# Tuning a nanobody against histidine-containing phosphotransfer protein 4

A phenylalanine stands out from a helix of histidine-containing phosphotransfer protein 4, from Arabidopsis thaliana. The mostly helical surface around that ring is the target site for this series of nanobody variants.

Target sequence: MTNIGKCMQGYLDEQFMELEELQDDANPNFVEEVSALYFKDSARLINNIDQALERGSFDFNRLDSYMHQFKGSSTSIGASKVKAECTTFREYCRAGNAEGCLRTFQQLKKEHSTLRKKLEHYFQASQ

Starting nanobody: EVQLVESGGGLVQPGGSLRLSCAASGFTFERYHSIGWVRRAPGKGEELVAYILLLLNITDYADSVKGRFTISADISKNTAYLQMNSLRVEDTAVYYCAKGQFPEKGPFDHWGQGTLVTVSS

Computed backbone of the complex, before any changes:
Amino acid sequence: MTNIGKCMQGYLDEQFMELEELQDDANPNFVEEVSALYFKDSARLINNIDQALERGSFDFNRLDSYMHQFKGSSTSIGASKVKAECTTFREYCRAGNAEGCLRTFQQLKKEHSTLRKKLEHYFQASQ
Amino acid sequence: EVQLVESGGGLVQPGGSLRLSCAASGFTFERYHSIGWVRRAPGKGEELVAYILLLLNITDYADSVKGRFTISADISKNTAYLQMNSLRVEDTAVYYCAKGQFPEKGPFDHWGQGTLVTVSS
């Protein structure tokens, strides 16, 4: 038996365990379905941020708005490493630090991709 | 008794704004709930104009209202809202609040009685 919160120290927090508590016989795929929606929405946000950063002229208010949404959904699912990168990115936005935003976004994409793969493996194993 | 009660409808001129409220009673909004605003215009079918999944704060809108309408919810007040800006005559309809549960945007399992919005000069 694998407890995702213990096996994934640092990637998920107790909010994810609260989602697992809502899963029952009536909704047996609840956590997997919530996770799928999170990754669909976060992929849209990543694409929007990619496009905004490619323009070379940084609209920090728009970037901060996208990252506010990203941080909100990451908090709700318990994606603690992704949430931490969202927080750091928003700090760089407020400081007008374009280089910090770029570095943090690359790290965020890495953490996001790693989490997605870990959860895909977790859902396969729990079947 | 489980109820959704809409308020805030009325008569407004084109270009105006209204804020609709949807108060839940007999139950509380939960993170796994979804809320939709559905409108019915005379002689037309239902249109889902706005949707929010509370758990993730994911919103979606009909193309006809994007950029003009904003759905939100305040779980602590057990209330959802629809802010309607830049209203047009074609927005005239009865607006219904509806509640559903993840994972589907519909079907909704509870509906309010509706509130009339009339946009006319």

Every structure and every effect on binding described here comes from a computer model, with nothing measured at the bench. Each trial makes one or two swaps in the running best, which at first is the starting nanobody. Residues are numbered sequentially along each chain, not by an antibody scheme, and CDR1, CDR2 and CDR3 are the nanobody's binding loops.

## Trial 1: S34F

S34F leaves predicted binding essentially unchanged. The swap replaces a small polar serine in CDR1 with an aromatic ring. The model cannot place the nanobody reliably with either residue, so there are no contacts to compare, and the serine stays.

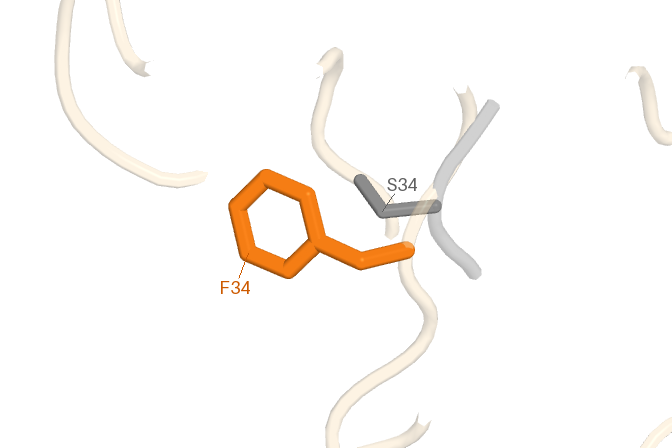
The S34F swap, with the old side chain in gray and the new one in orange; target residues, blue in close-ups, are too distant to appear here. Dashes in these pictures mark polar contacts in a single prediction; only those that persist from model to model count as bonds in the text.

## Trial 2: L56T and P103R

Together, L56T and P103R reduce predicted binding. CDR2 trades a leucine for a smaller, more polar threonine, while CDR3 trades a rigid proline for a flexible, charged arginine. With the docking still uncertain, neither swap can be singled out, and both are dropped.

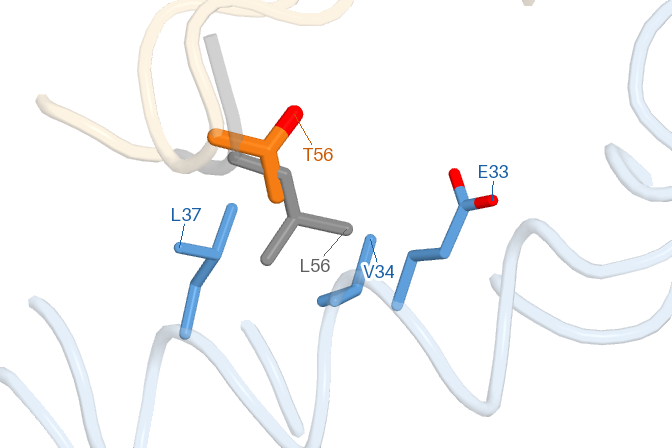
L56T near target E33, V34 and L37, with the old binder laid onto the new pose.

## Trial 3: I58V and Q101N

With I58V in CDR2 and Q101N in CDR3, predicted binding is reduced. Each swap shortens a side chain by one carbon while preserving its chemistry. No dependable contacts explain the loss, and the pair is set aside.

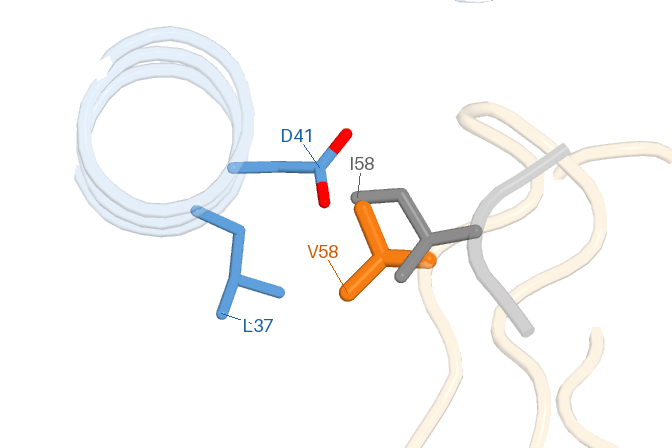
I58V beside target L37 and D41.

## Trial 4: R31N and L55Y

Pairing R31N with L55Y reduces predicted binding. The first removes a positive charge from CDR1, and the second puts a larger, aromatic side chain in CDR2. Either could be responsible, since the model settles on no clear arrangement. Neither is kept.

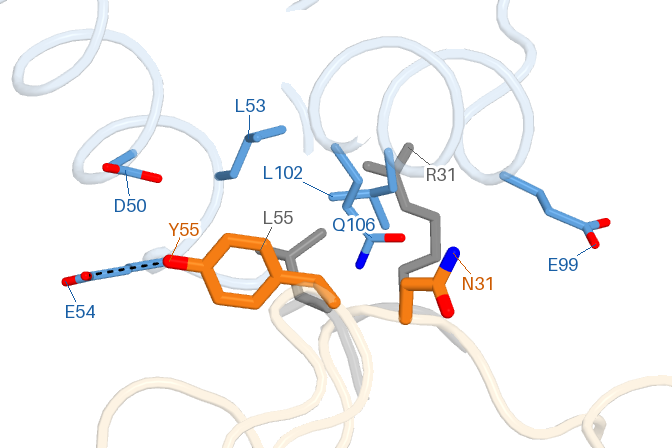
L55Y and R31N with target D50, L53, E54, E99, L102 and Q106, the old binder overlaid on the new pose.

## Trial 5: L56F

After L56F, predicted binding is about the same. This CDR2 position remains hydrophobic but gains bulk. Where the ring would sit on the target is unresolved, and the running best retains its leucine.

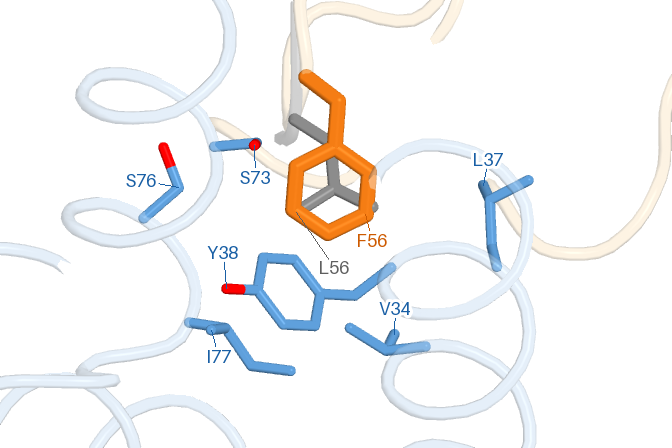
L56F among target V34, L37, Y38, S73, S76 and I77.

## Trial 6: Y32V and F102R

Y32V and F102R make little difference to predicted binding. CDR1 and CDR3 each lose an aromatic ring, and CDR3 gains a positive charge. The nanobody's placement remains doubtful, and the swaps are not carried forward.

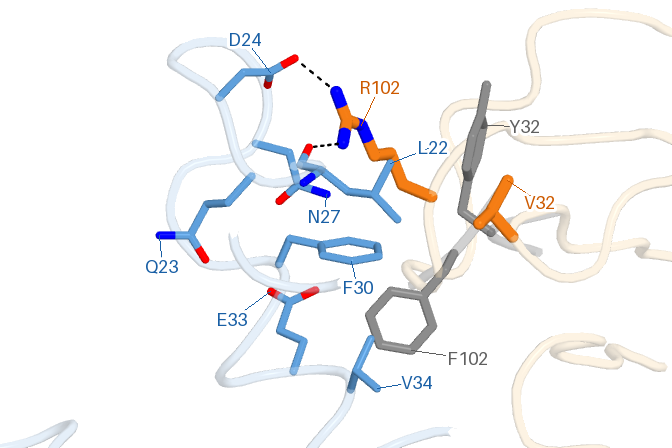
F102R and Y32V with target L22, Q23, D24, N27, F30, E33 and V34.

## Trial 7: R31Y and L55N

The combination of R31Y and L55N reduces predicted binding and is discarded. As in trial 4, the nanobody gives up both a CDR1 arginine and a CDR2 leucine. The repeated loss suggests that at least one is useful, though there is no trustworthy structure to show why.

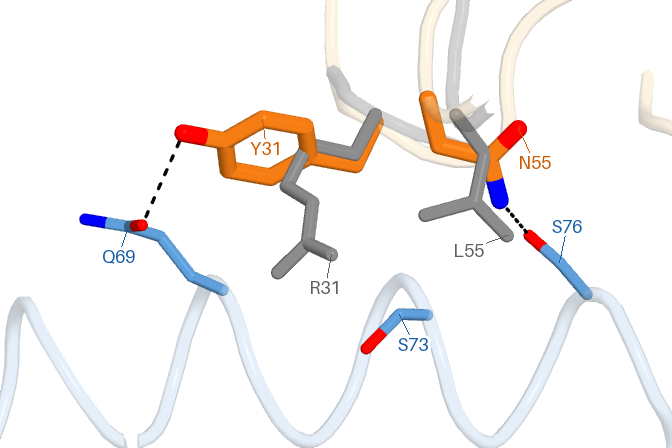
L55N and R31Y near target Q69, S73 and S76, with the old binder superimposed on the new pose.

## Trial 8: Y32R and E104R

Y32R and E104R improve predicted binding, and this variant becomes the running best. Where the docking was uncertain, the model now gives a defined interface. In CDR1, R32 forms a salt bridge with target D24 and rests against target F30, the site's phenylalanine. In CDR3, R104 forms a salt bridge with target E33.

Charge complementarity is a likely reason. The site is acidic, so it could repel the old glutamate and attract the new arginines. Because the swaps arrive together, their separate contributions are unknown.

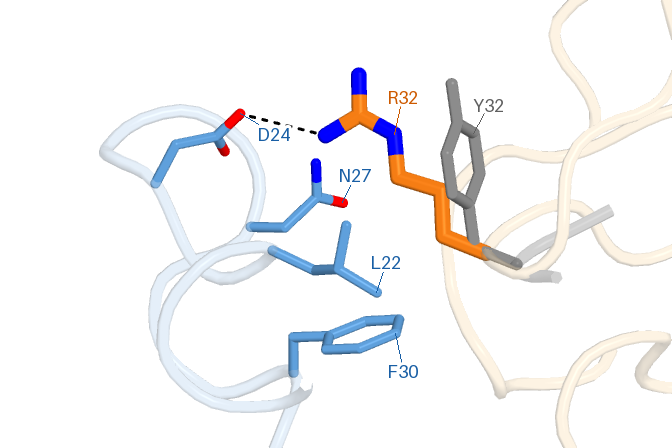
Y32R with target L22, D24, N27 and F30.

## Trial 9: I58V

On its own, I58V leaves predicted binding roughly level. The CDR2 isoleucine touches target L37 and D41, whereas the shorter valine reaches only D41. That contact with L37 appears dispensable, but giving it up brings no benefit, so the nanobody keeps I58.

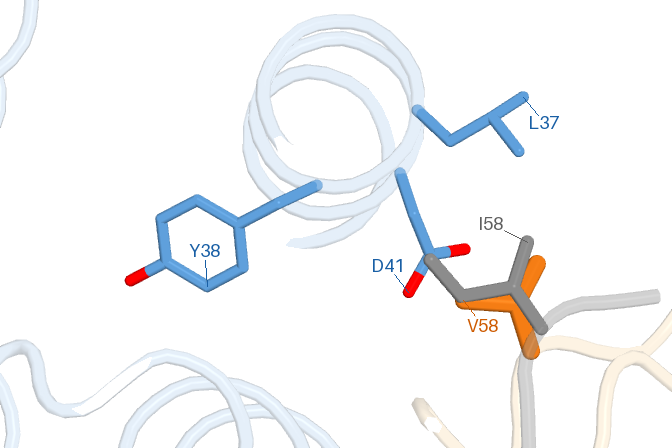
I58V next to target L37, Y38 and D41.

## Trial 10: R31N and R104N

When R31N and R104N are made together, predicted binding is reduced. In the running best, R31 makes a salt bridge with target E18, and R104 with target E33. Short, neutral asparagines cannot replace those charge pairs, and the model no longer places the nanobody with confidence. The salt bridges probably help anchor it, though this trial cannot say which matters more. Both arginines stay.

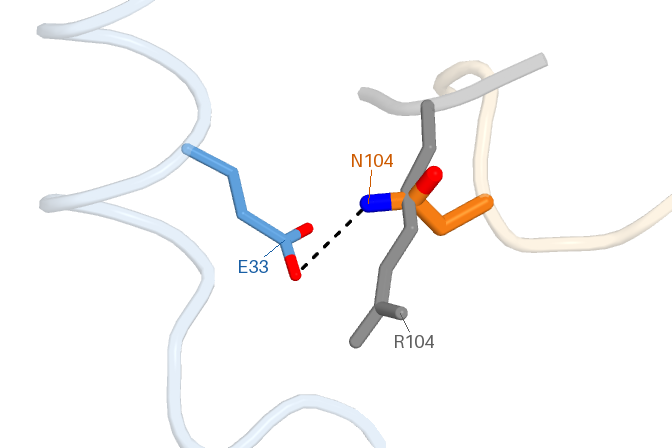
R104N beside target E33.

## Trial 11: I58Y and P103L

I58Y and P103L leave predicted binding essentially unchanged. The tyrosine keeps the isoleucine's contacts with target L37 and D41 and adds a hydrogen bond to target K40. In CDR3, the proline lies against target E33 and V34, while the leucine meets F30 and V34.

Elsewhere, nanobody L53 settles against target L37, and nanobody R104 gains a hydrogen bond to target N27. These added contacts bring no clear advantage, and the running best stands.

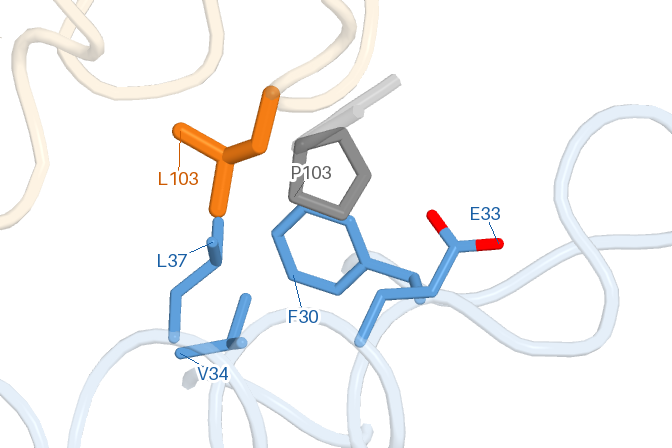
P103L with target F30, E33, V34 and L37.

## Trial 12: R32S and Q101N

Introducing R32S and Q101N reduces predicted binding, so neither is adopted. The docking becomes uncertain again. Serine has neither the charge to pair with target D24 nor arginine's long chain to lay against target F30. Nanobody Q101 only grazes target N27, which makes R32S the likelier cause, although it is not tested alone.

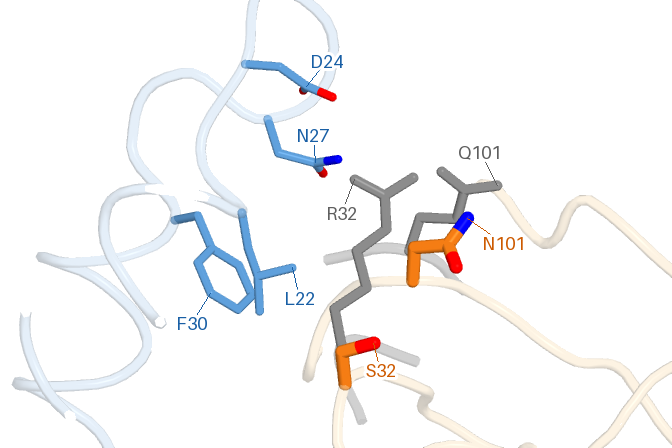
R32S and Q101N near target L22, D24, N27 and F30.

## Trial 13: F102S

The single swap F102S greatly improves predicted binding and joins the running best. The CDR3 phenylalanine presses against N27, a polar residue in a target loop, while the serine hardly reaches it. Nanobody R32 also gains a hydrogen bond to the backbone of target L22.

One reading is that a bulky side chain gets in the way here, and a small polar one lets the neighbouring residues seat better. That fits trial 6, where arginine, also large, brings no gain, albeit alongside another swap.

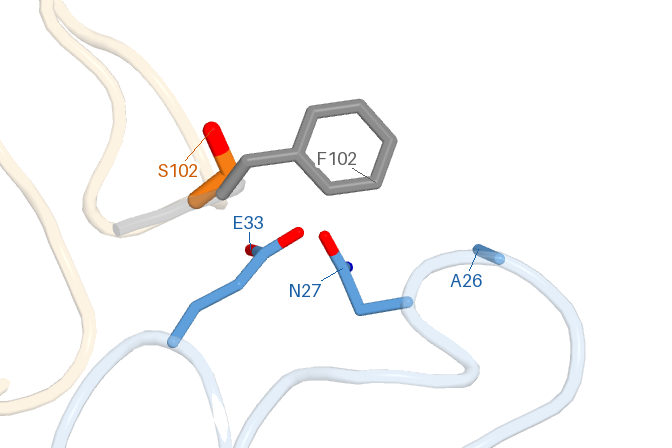
F102S with target A26, N27 and E33.

## Trial 14: L53F and Q101N

With L53F and Q101N, predicted binding is improved by a wide margin, and both are kept. In CDR2, the leucine only brushes target L37, but the phenylalanine lies against target F30, V34 and L37. Nanobody residue 101 skims target N27 and F30 both before and after.

Other contacts shift too. Nanobody R104 now nestles against target E33, R32 loses its hydrogen bond to target L22, and L55 loses touch with target V34. The larger ring plausibly drives the gain by covering a hydrophobic patch, but no variant isolates it from Q101N.

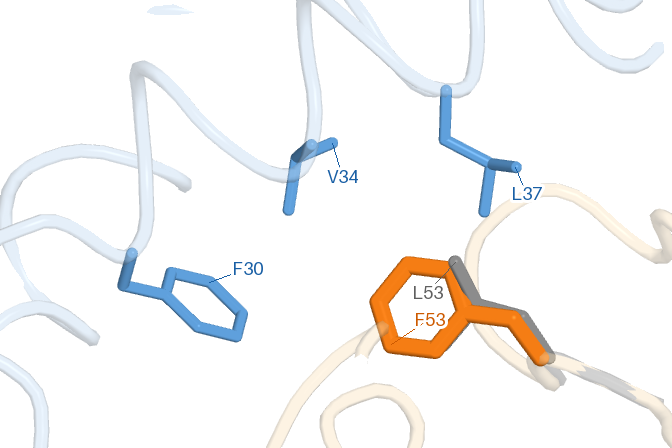
L53F beside target F30, V34 and L37.

## The final design

The overall best carries Y32R, L53F, Q101N, F102S and E104R, and its predicted binding is greatly improved over the start. The model is confident in its interface, though whether it really binds is untested.

Final nanobody: EVQLVESGGGLVQPGGSLRLSCAASGFTFERRHSIGWVRRAPGKGEELVAYIFLLLNITDYADSVKGRFTISADISKNTAYLQMNSLRVEDTAVYYCAKGNSPRKGPFDHWGQGTLVTVSS

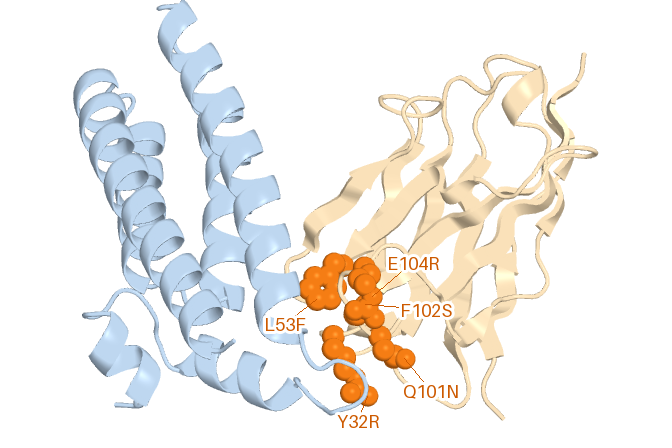
The whole final complex, with the target in pale blue, the nanobody in pale orange and the side chains that differ from the start as orange spheres.

## What this target wants from a binder

The predictions favor a hydrophobic centre, supplied largely by CDR2. An aromatic F53 covers target F30, V34 and L37, and L56 sits against target V34, L37, Y38 and S73. Nanobody L55 meets target L19 and S76, with a backbone hydrogen bond to the latter. I58 touches target L37 and D41, and P103 in CDR3 rests on target F30, E33 and V34. Those last two positions have some latitude, tolerating I58V alone or I58Y with P103L.

Around that centre, the predictions favor arginines. Nanobody R31 pairs with target E18, and R104 with target E33. Nanobody R32 leans on target F30, although its earlier salt bridge to target D24 is not among the final contacts. At nanobody position 102, beside target N27, a small polar serine is preferred.

The things to avoid, as far as these mostly paired swaps can show, are bulk at nanobody position 102, short neutral replacements for the arginines, and polar residues in place of the nanobody's L55 and L56.